Biochemist: The target is a DUF3883 domain-containing protein from Bacteroidota, possibly just one domain of it: MLEELKYFKLAKELNDEHHDLLIEKKLHFRGNKNSVSLISLAKETAEKGVPNIKEKEKAESILHNQIILEEPKRDTPEKVLQAWIILDAMRNNGKLPFKENLTFITSELVFANKEEYQLSKPNRDIRNDVLAIDNDNNLCIIELKYSRVNEVKKQTIEFEKVVKNETEFFHQLVLLYTNQKWNGSIRKIAVWPNTKGKARTQEYADVEEVNYSQNGNDFSF

The starting design is a 64-residue minibinder: GWYDYLANLSPEDKELFNRLLNEPYREWRRRRRAAGGGSLDDFTDDDFDRLIMQAIAALEAYRQ

Backbone model:
Amino acid sequence: MLEELKYFKLAKELNDEHHDLLIEKKLHFRGNKNSVSLISLAKETAEKGVPNIKEKEKAESILHNQIILEEPKRDTPEKVLQAWIILDAMRNNGKLPFKENLTFITSELVFANKEEYQLSKPNRDIRNDVLAIDNDNNLCIIELKYSRVNEVKKQTIEFEKVVKNETEFFHQLVLLYTNQKWNGSIRKIAVWPNTKGKARTQEYADVEEVNYSQNGNDFSF
Amino acid sequence: GWYDYLANLSPEDKELFNRLLNEPYREWRRRRRAAGGGSLDDFTDDDFDRLIMQAIAALEAYRQ
């Protein structure tokens, strides 16, 4: 197993072992390359939590003692949508709330830019909103937007470049989180609202679309 | 360690502890931004442990 997956493994173990409490408190352990974060999925506190956790015992103490580091209230509606999607998946055996049965892997996966990725914005880290796998073992790159703009489709295409250059990492991540074997194929999915803007859908024809409606604090797909 | 100390707090004292923890955390965040820091990635395990111990000390002083 790649060393970069150490903390993804720790986060998965914590999420599996504390599943019911995490759902009750609307909390989630997110792995990254250098640590685990405990994050809030509640609307008012989305992405609040404790970063840089490196030990299982410490993570469990933070969870059981309900330690939360406060951040300013979120201004980014995509983070609220993302948190809602993750919480819904936790409540539904890891299945995303879309019409298609996609299995959630992780969120906010970040890569430092490398020249070989050939990204359009070379001076910035690249981040993916939601990663999932389908029943045919295709990897699903999912990007979220609060309006219908083609930028979300461009984001999936950019992250695909990272995936194509980091295949061993993604093979091991998928196997670790889902016990499915990624088949090497990639789907790109833009998630955006039914009614806020009208991006031209024929652009980026190989990026699939998932439309959502919002009713108050809830989303439907 | 502080794990056991916190586990034995009442729900009311855990709530007070979280308020006492977040006062110095906001100050750490403010000072880091003033020094040009931008992300939580610079928040180390040692930073976290120090804030916890400061909050425990504040809780003990408050409960006297």

Where does it sit?

Structural biologist: Its three helices and a loop cover a target helix carrying Lys58 and Ile62, plus the flanking loops around Pro51 and from Gln66 to Pro72. All structures and outcomes here are computed rather than measured, and may be mistaken.

Biochemist: The first candidate is N18D+D45E. Binder Asn18 hydrogen-bonds to the target's Gln66 backbone, and binder Asp45 forms a salt bridge with target Lys58. Would the complex be more or less stable?

Structural biologist: More stable, by prediction, so this becomes the running best. Asp18 has no steady contact, while Glu45 keeps the bridge and adds packing and a backbone hydrogen bond at target Lys54. Its longer reach may help, but this pair cannot separate the swaps.

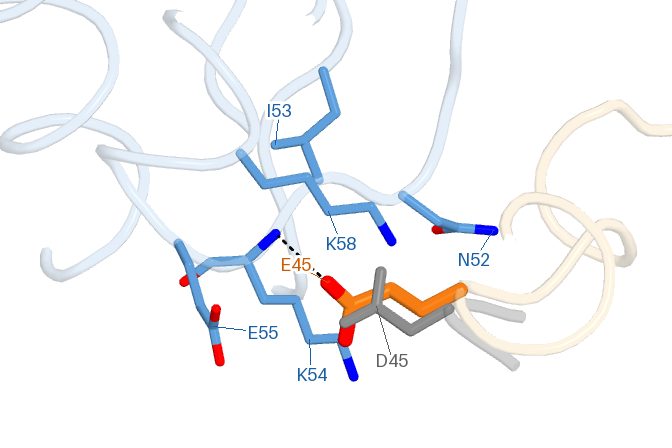
D45E near target Lys54 and Lys58, with the old side chain gray, the new one orange and target residues blue. In every panel, a dashed line is a polar contact in that particular model; a bond that most other predictions lack is treated as absent in the text.

Biochemist: Phe43, in the binder's loop, rests against target Pro51 and Leu69 and makes a backbone hydrogen bond to Asn52. Verdict on F43I?

Structural biologist: Predicted beneficial, and carried forward. Ile43 gives up Leu69 but keeps the other two contacts. A compact, branched hydrophobe may fit better beside Pro51.

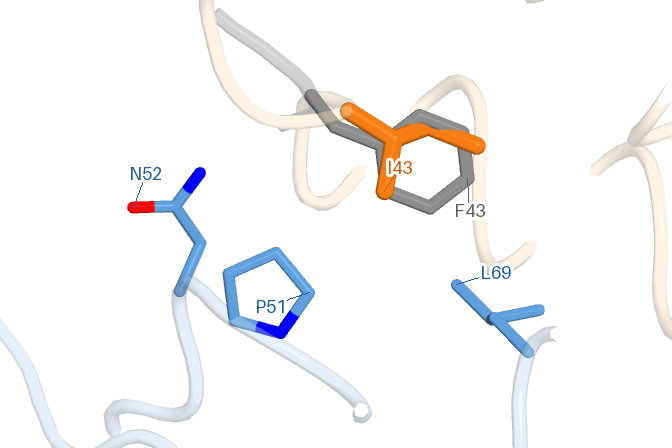
F43I beside target Pro51, Asn52 and Leu69.

Biochemist: Phe48, on the binder's third helix, nestles among target Val50, Lys58, Ile62, Ile67 and Leu69. What does F48N do to affinity?

Structural biologist: Predicted affinity falls sharply, so Phe48 stays. The binder can no longer be placed reliably, probably because a small polar amide cannot replace a ring in that largely hydrophobic patch.

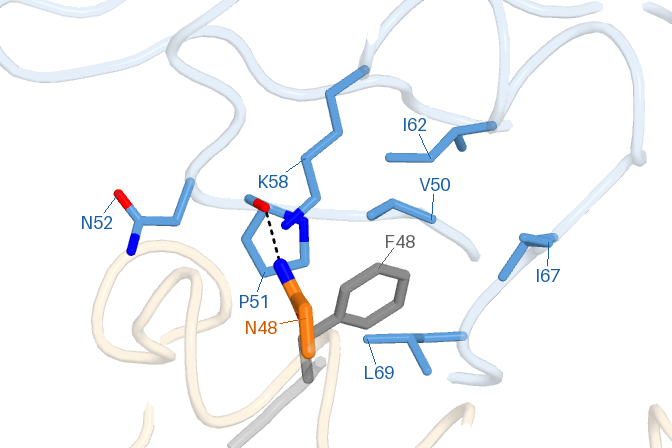
F48N among target Val50, Lys58, Ile62, Ile67 and Leu69.

Biochemist: Binder Arg29 pairs with target Glu71, touches Pro72 and bonds to Glu70's backbone. Binder Ile43 meets target Pro51 and Asn52. Would R29F+I43M stabilize or destabilize the complex?

Structural biologist: The modelled complex is far less stable, and neither swap is kept. Phe29 touches Glu71 and Pro72 but cannot make arginine's polar bonds. Met43 keeps the Asn52 bond and trades Pro51 for target Leu69. Either change could be responsible.

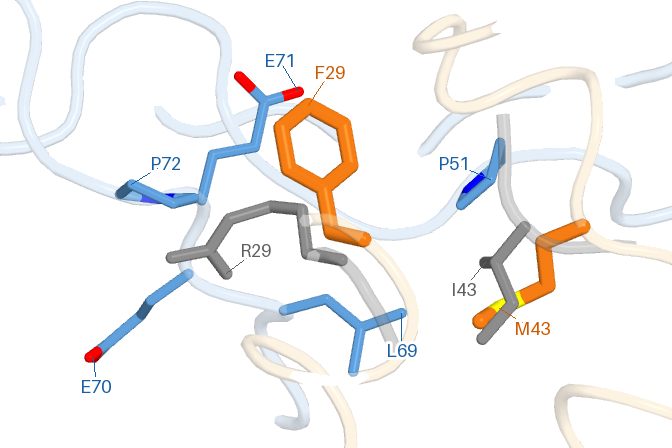
R29F+I43M with target Pro51, Leu69, Glu70, Glu71 and Pro72.

Biochemist: Asn22, on the binder's second helix, hydrogen-bonds to the target backbone at Ile68 and Glu70. Your verdict on N22Q?

Structural biologist: Neutral in the prediction, so Asn22 remains. Gln22 makes the same bonds, suggesting either amide serves, although binder Arg26 loses its salt bridge to target Glu70.

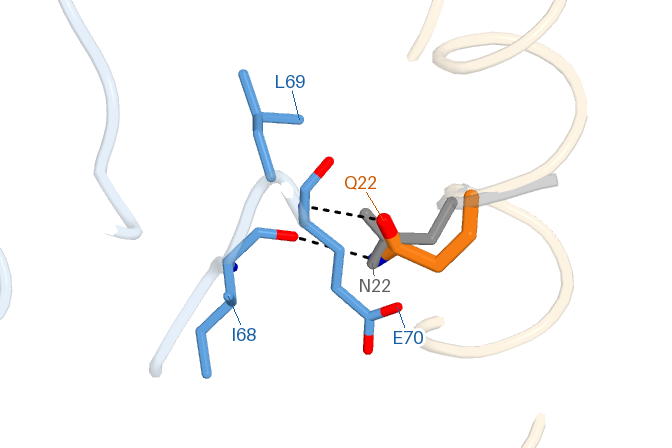
N22Q alongside target Ile68, Leu69 and Glu70.

Biochemist: Binder Asp18 has no regular partner on the target. How does reverting it with D18N affect affinity?

Structural biologist: There is no discernible predicted effect, and Asp18 stays. Asn18 regains the target's Gln66 backbone, while binder Tyr3 and Lys14 lose hydrogen bonds, perhaps offsetting that. This points to D45E as the useful half of the first candidate.

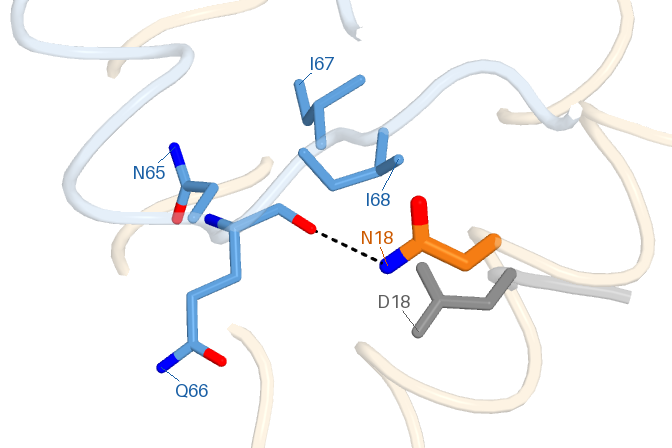
D18N near target Asn65, Gln66, Ile67 and Ile68.

Biochemist: On the binder's third helix, Asp49 pairs with target Lys58, and Ile52 leans on target Ile67. Is the complex more or less stable with D49N+I52G?

Structural biologist: Less stable, as computed, so the running best stands. Neither new residue keeps a steady contact. Lost charge, lost packing or glycine's tendency to loosen a helix could each contribute.

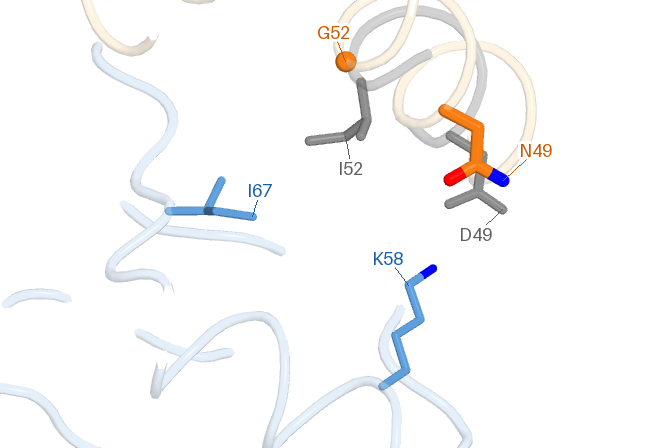
D49N+I52G with target Lys58 and Ile67.

Biochemist: Binder Asn8, on the first helix, has no lasting target contact, while binder Glu45 bridges to target Lys58. Verdict on N8G+E45D?

Structural biologist: Strongly detrimental by prediction, and both are dropped. Gly8 gains no contact and Asp45 keeps the bridge, so their contacts explain little. Elsewhere, binder Leu6 loses target Ile67, and binder Arg29 its bond to target Glu70. A more flexible helix or the shorter acid might be responsible.

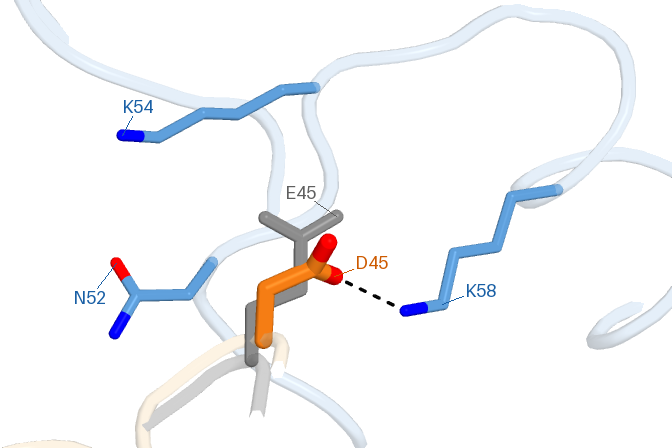
E45D near target Asn52, Lys54 and Lys58.

Biochemist: Binder Ile43 still contacts target Pro51 and Asn52. What happens to affinity with I43A?

Structural biologist: It is expected to drop steeply, so Ile43 stays. No dependable bound arrangement emerges. Alanine's methyl is probably too small to seat the loop against Pro51.

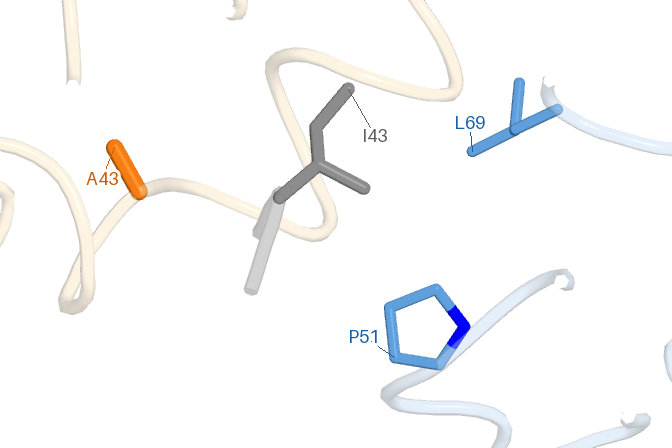
I43A overlaid on the earlier design's pose, with target Pro51 and Leu69.

Biochemist: Pro24, in the binder's second helix, makes no consistent target contact. Would P24H leave the complex more or less stable?

Structural biologist: More stable in the prediction, making this the running best. His24 has no steady contact either, and the shifts elsewhere, mostly lost polar bonds, don't explain the gain. Removing proline may improve the helix by restoring a backbone hydrogen-bond donor.

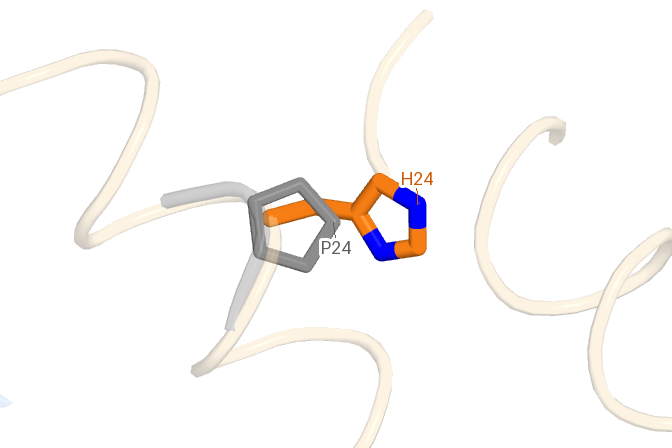
P24H, with no target residue close enough to draw.

Biochemist: Back to binder Ile43, against target Pro51 and bonded to Asn52. How do you judge I43E?

Structural biologist: Predicted to be highly detrimental, and not kept. Glu43 retains the backbone bond but loses Pro51. A charged side chain seems ill suited to that nonpolar ring.

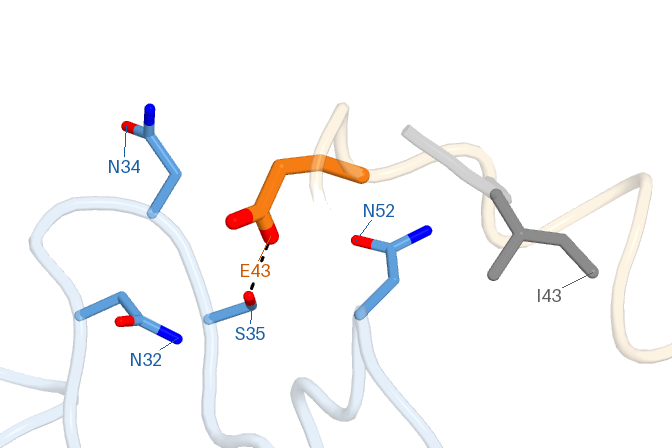
I43E with the old binder overlaid on the new pose, near target Asn32, Asn34, Ser35 and Asn52.

Biochemist: Binder Asn22 still bonds to the target backbone at Ile68 and Glu70. Does N22Q alter affinity now that the binder carries His24?

Structural biologist: Computed affinity is about the same, and Asn22 stays. Glutamine again preserves those bonds, so the site appears to tolerate its extra methylene.

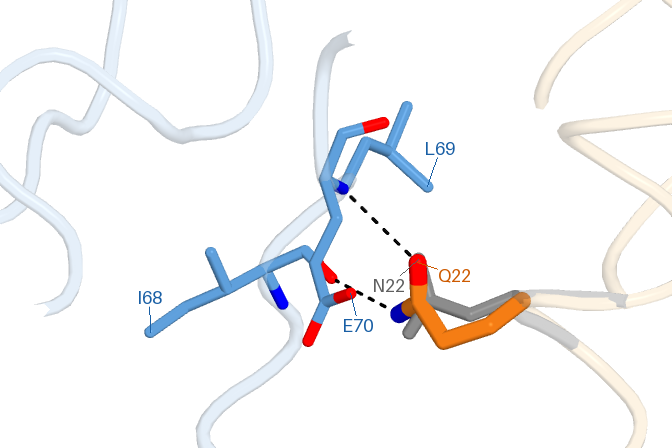
N22Q beside target Ile68, Leu69 and Glu70.

Biochemist: Binder Tyr3 lies across target Glu57, Lys58 and Ser61, with a backbone bond to Asn65. Binder Arg26 only grazes target Glu70. More or less stable with Y3E+R26Y?

Structural biologist: Much less stable, as modelled, so neither is adopted. Glu3 keeps only Ser61, and Tyr26 reaches target Pro72. Binder Glu45 also loses its Lys58 bridge, and binder Ile52 its contact with target Ile67. Replacing a ring with an acid near Glu57 is a plausible cause, but R26Y may contribute.

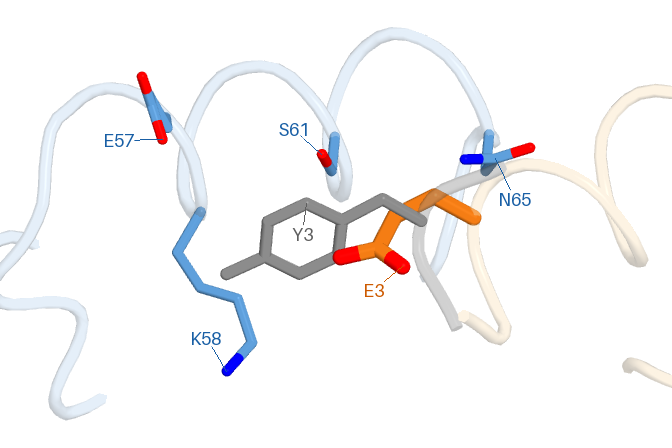
Y3E with target Glu57, Lys58, Ser61 and Asn65.

Biochemist: Binder Asp49 forms a salt bridge with target Lys58. Verdict on D49Q?

Structural biologist: Very detrimental in the prediction, so Asp49 remains. Gln49 finds no steady partner, and binder Tyr3 slips off target Glu57 and Lys58. Both neutral amides tried here lose the bridge, suggesting the charge matters.

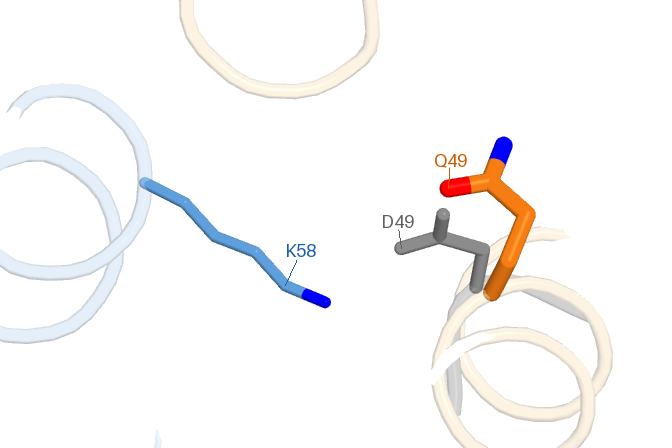
D49Q near target Lys58.

Biochemist: Tyr25, on the binder's second helix, covers target Leu69 and Glu70 and hydrogen-bonds to Glu71. How does Y25W affect affinity?

Structural biologist: Predicted affinity decreases, and Tyr25 stays. Trp25 keeps the packing but bonds to Glu70's backbone instead. Tyrosine's hydroxyl is probably better placed to reach Glu71.

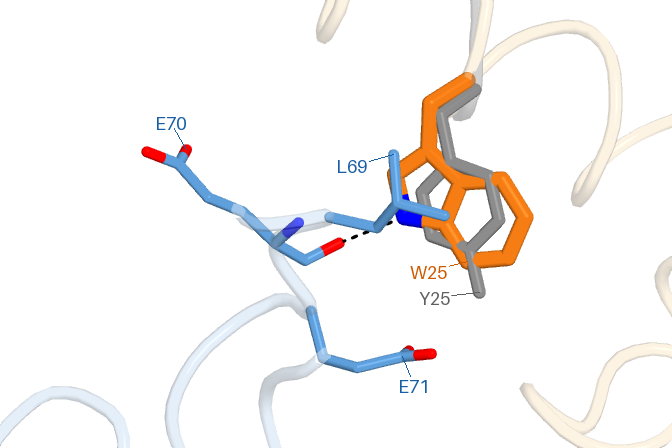
Y25W against target Leu69, Glu70 and Glu71.

Biochemist: Which design is best overall?

Structural biologist: The one carrying N18D+P24H+F43I+D45E. It is predicted to be far better than the start, with a confidently modelled interface: GWYDYLANLSPEDKELFDRLLNEHYREWRRRRRAAGGGSLDDITEDDFDRLIMQAIAALEAYRQ

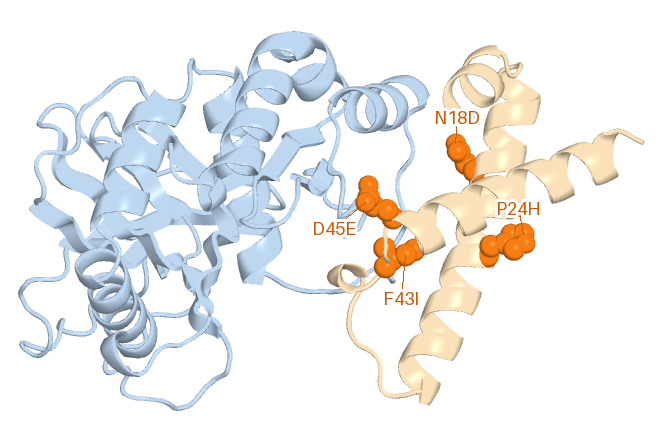
The whole final complex, with the target pale blue, the binder pale orange and side chains that differ from the start as orange spheres.

Biochemist: So what does this target want from a binder?

Structural biologist: The predictions favor a large hydrophobe, binder Phe48, in the target patch around Ile62, Ile67 and Leu69, and a branched one, binder Ile43, against target Pro51. They favor two binder acids, Glu45 and Asp49, around target Lys58. Along the target's Ile68 to Glu71 stretch, they accept either amide at binder position 22 and prefer tyrosine to tryptophan at 25. In that same binder helix, histidine fares better than proline at 24.

Binder Tyr3, Arg29 and Ile52 look worth keeping, though their evidence comes from paired swaps. In the binder, the predictions argue against a small polar residue at 48, a tiny or acidic one at 43, and loss of the negative charge at 49.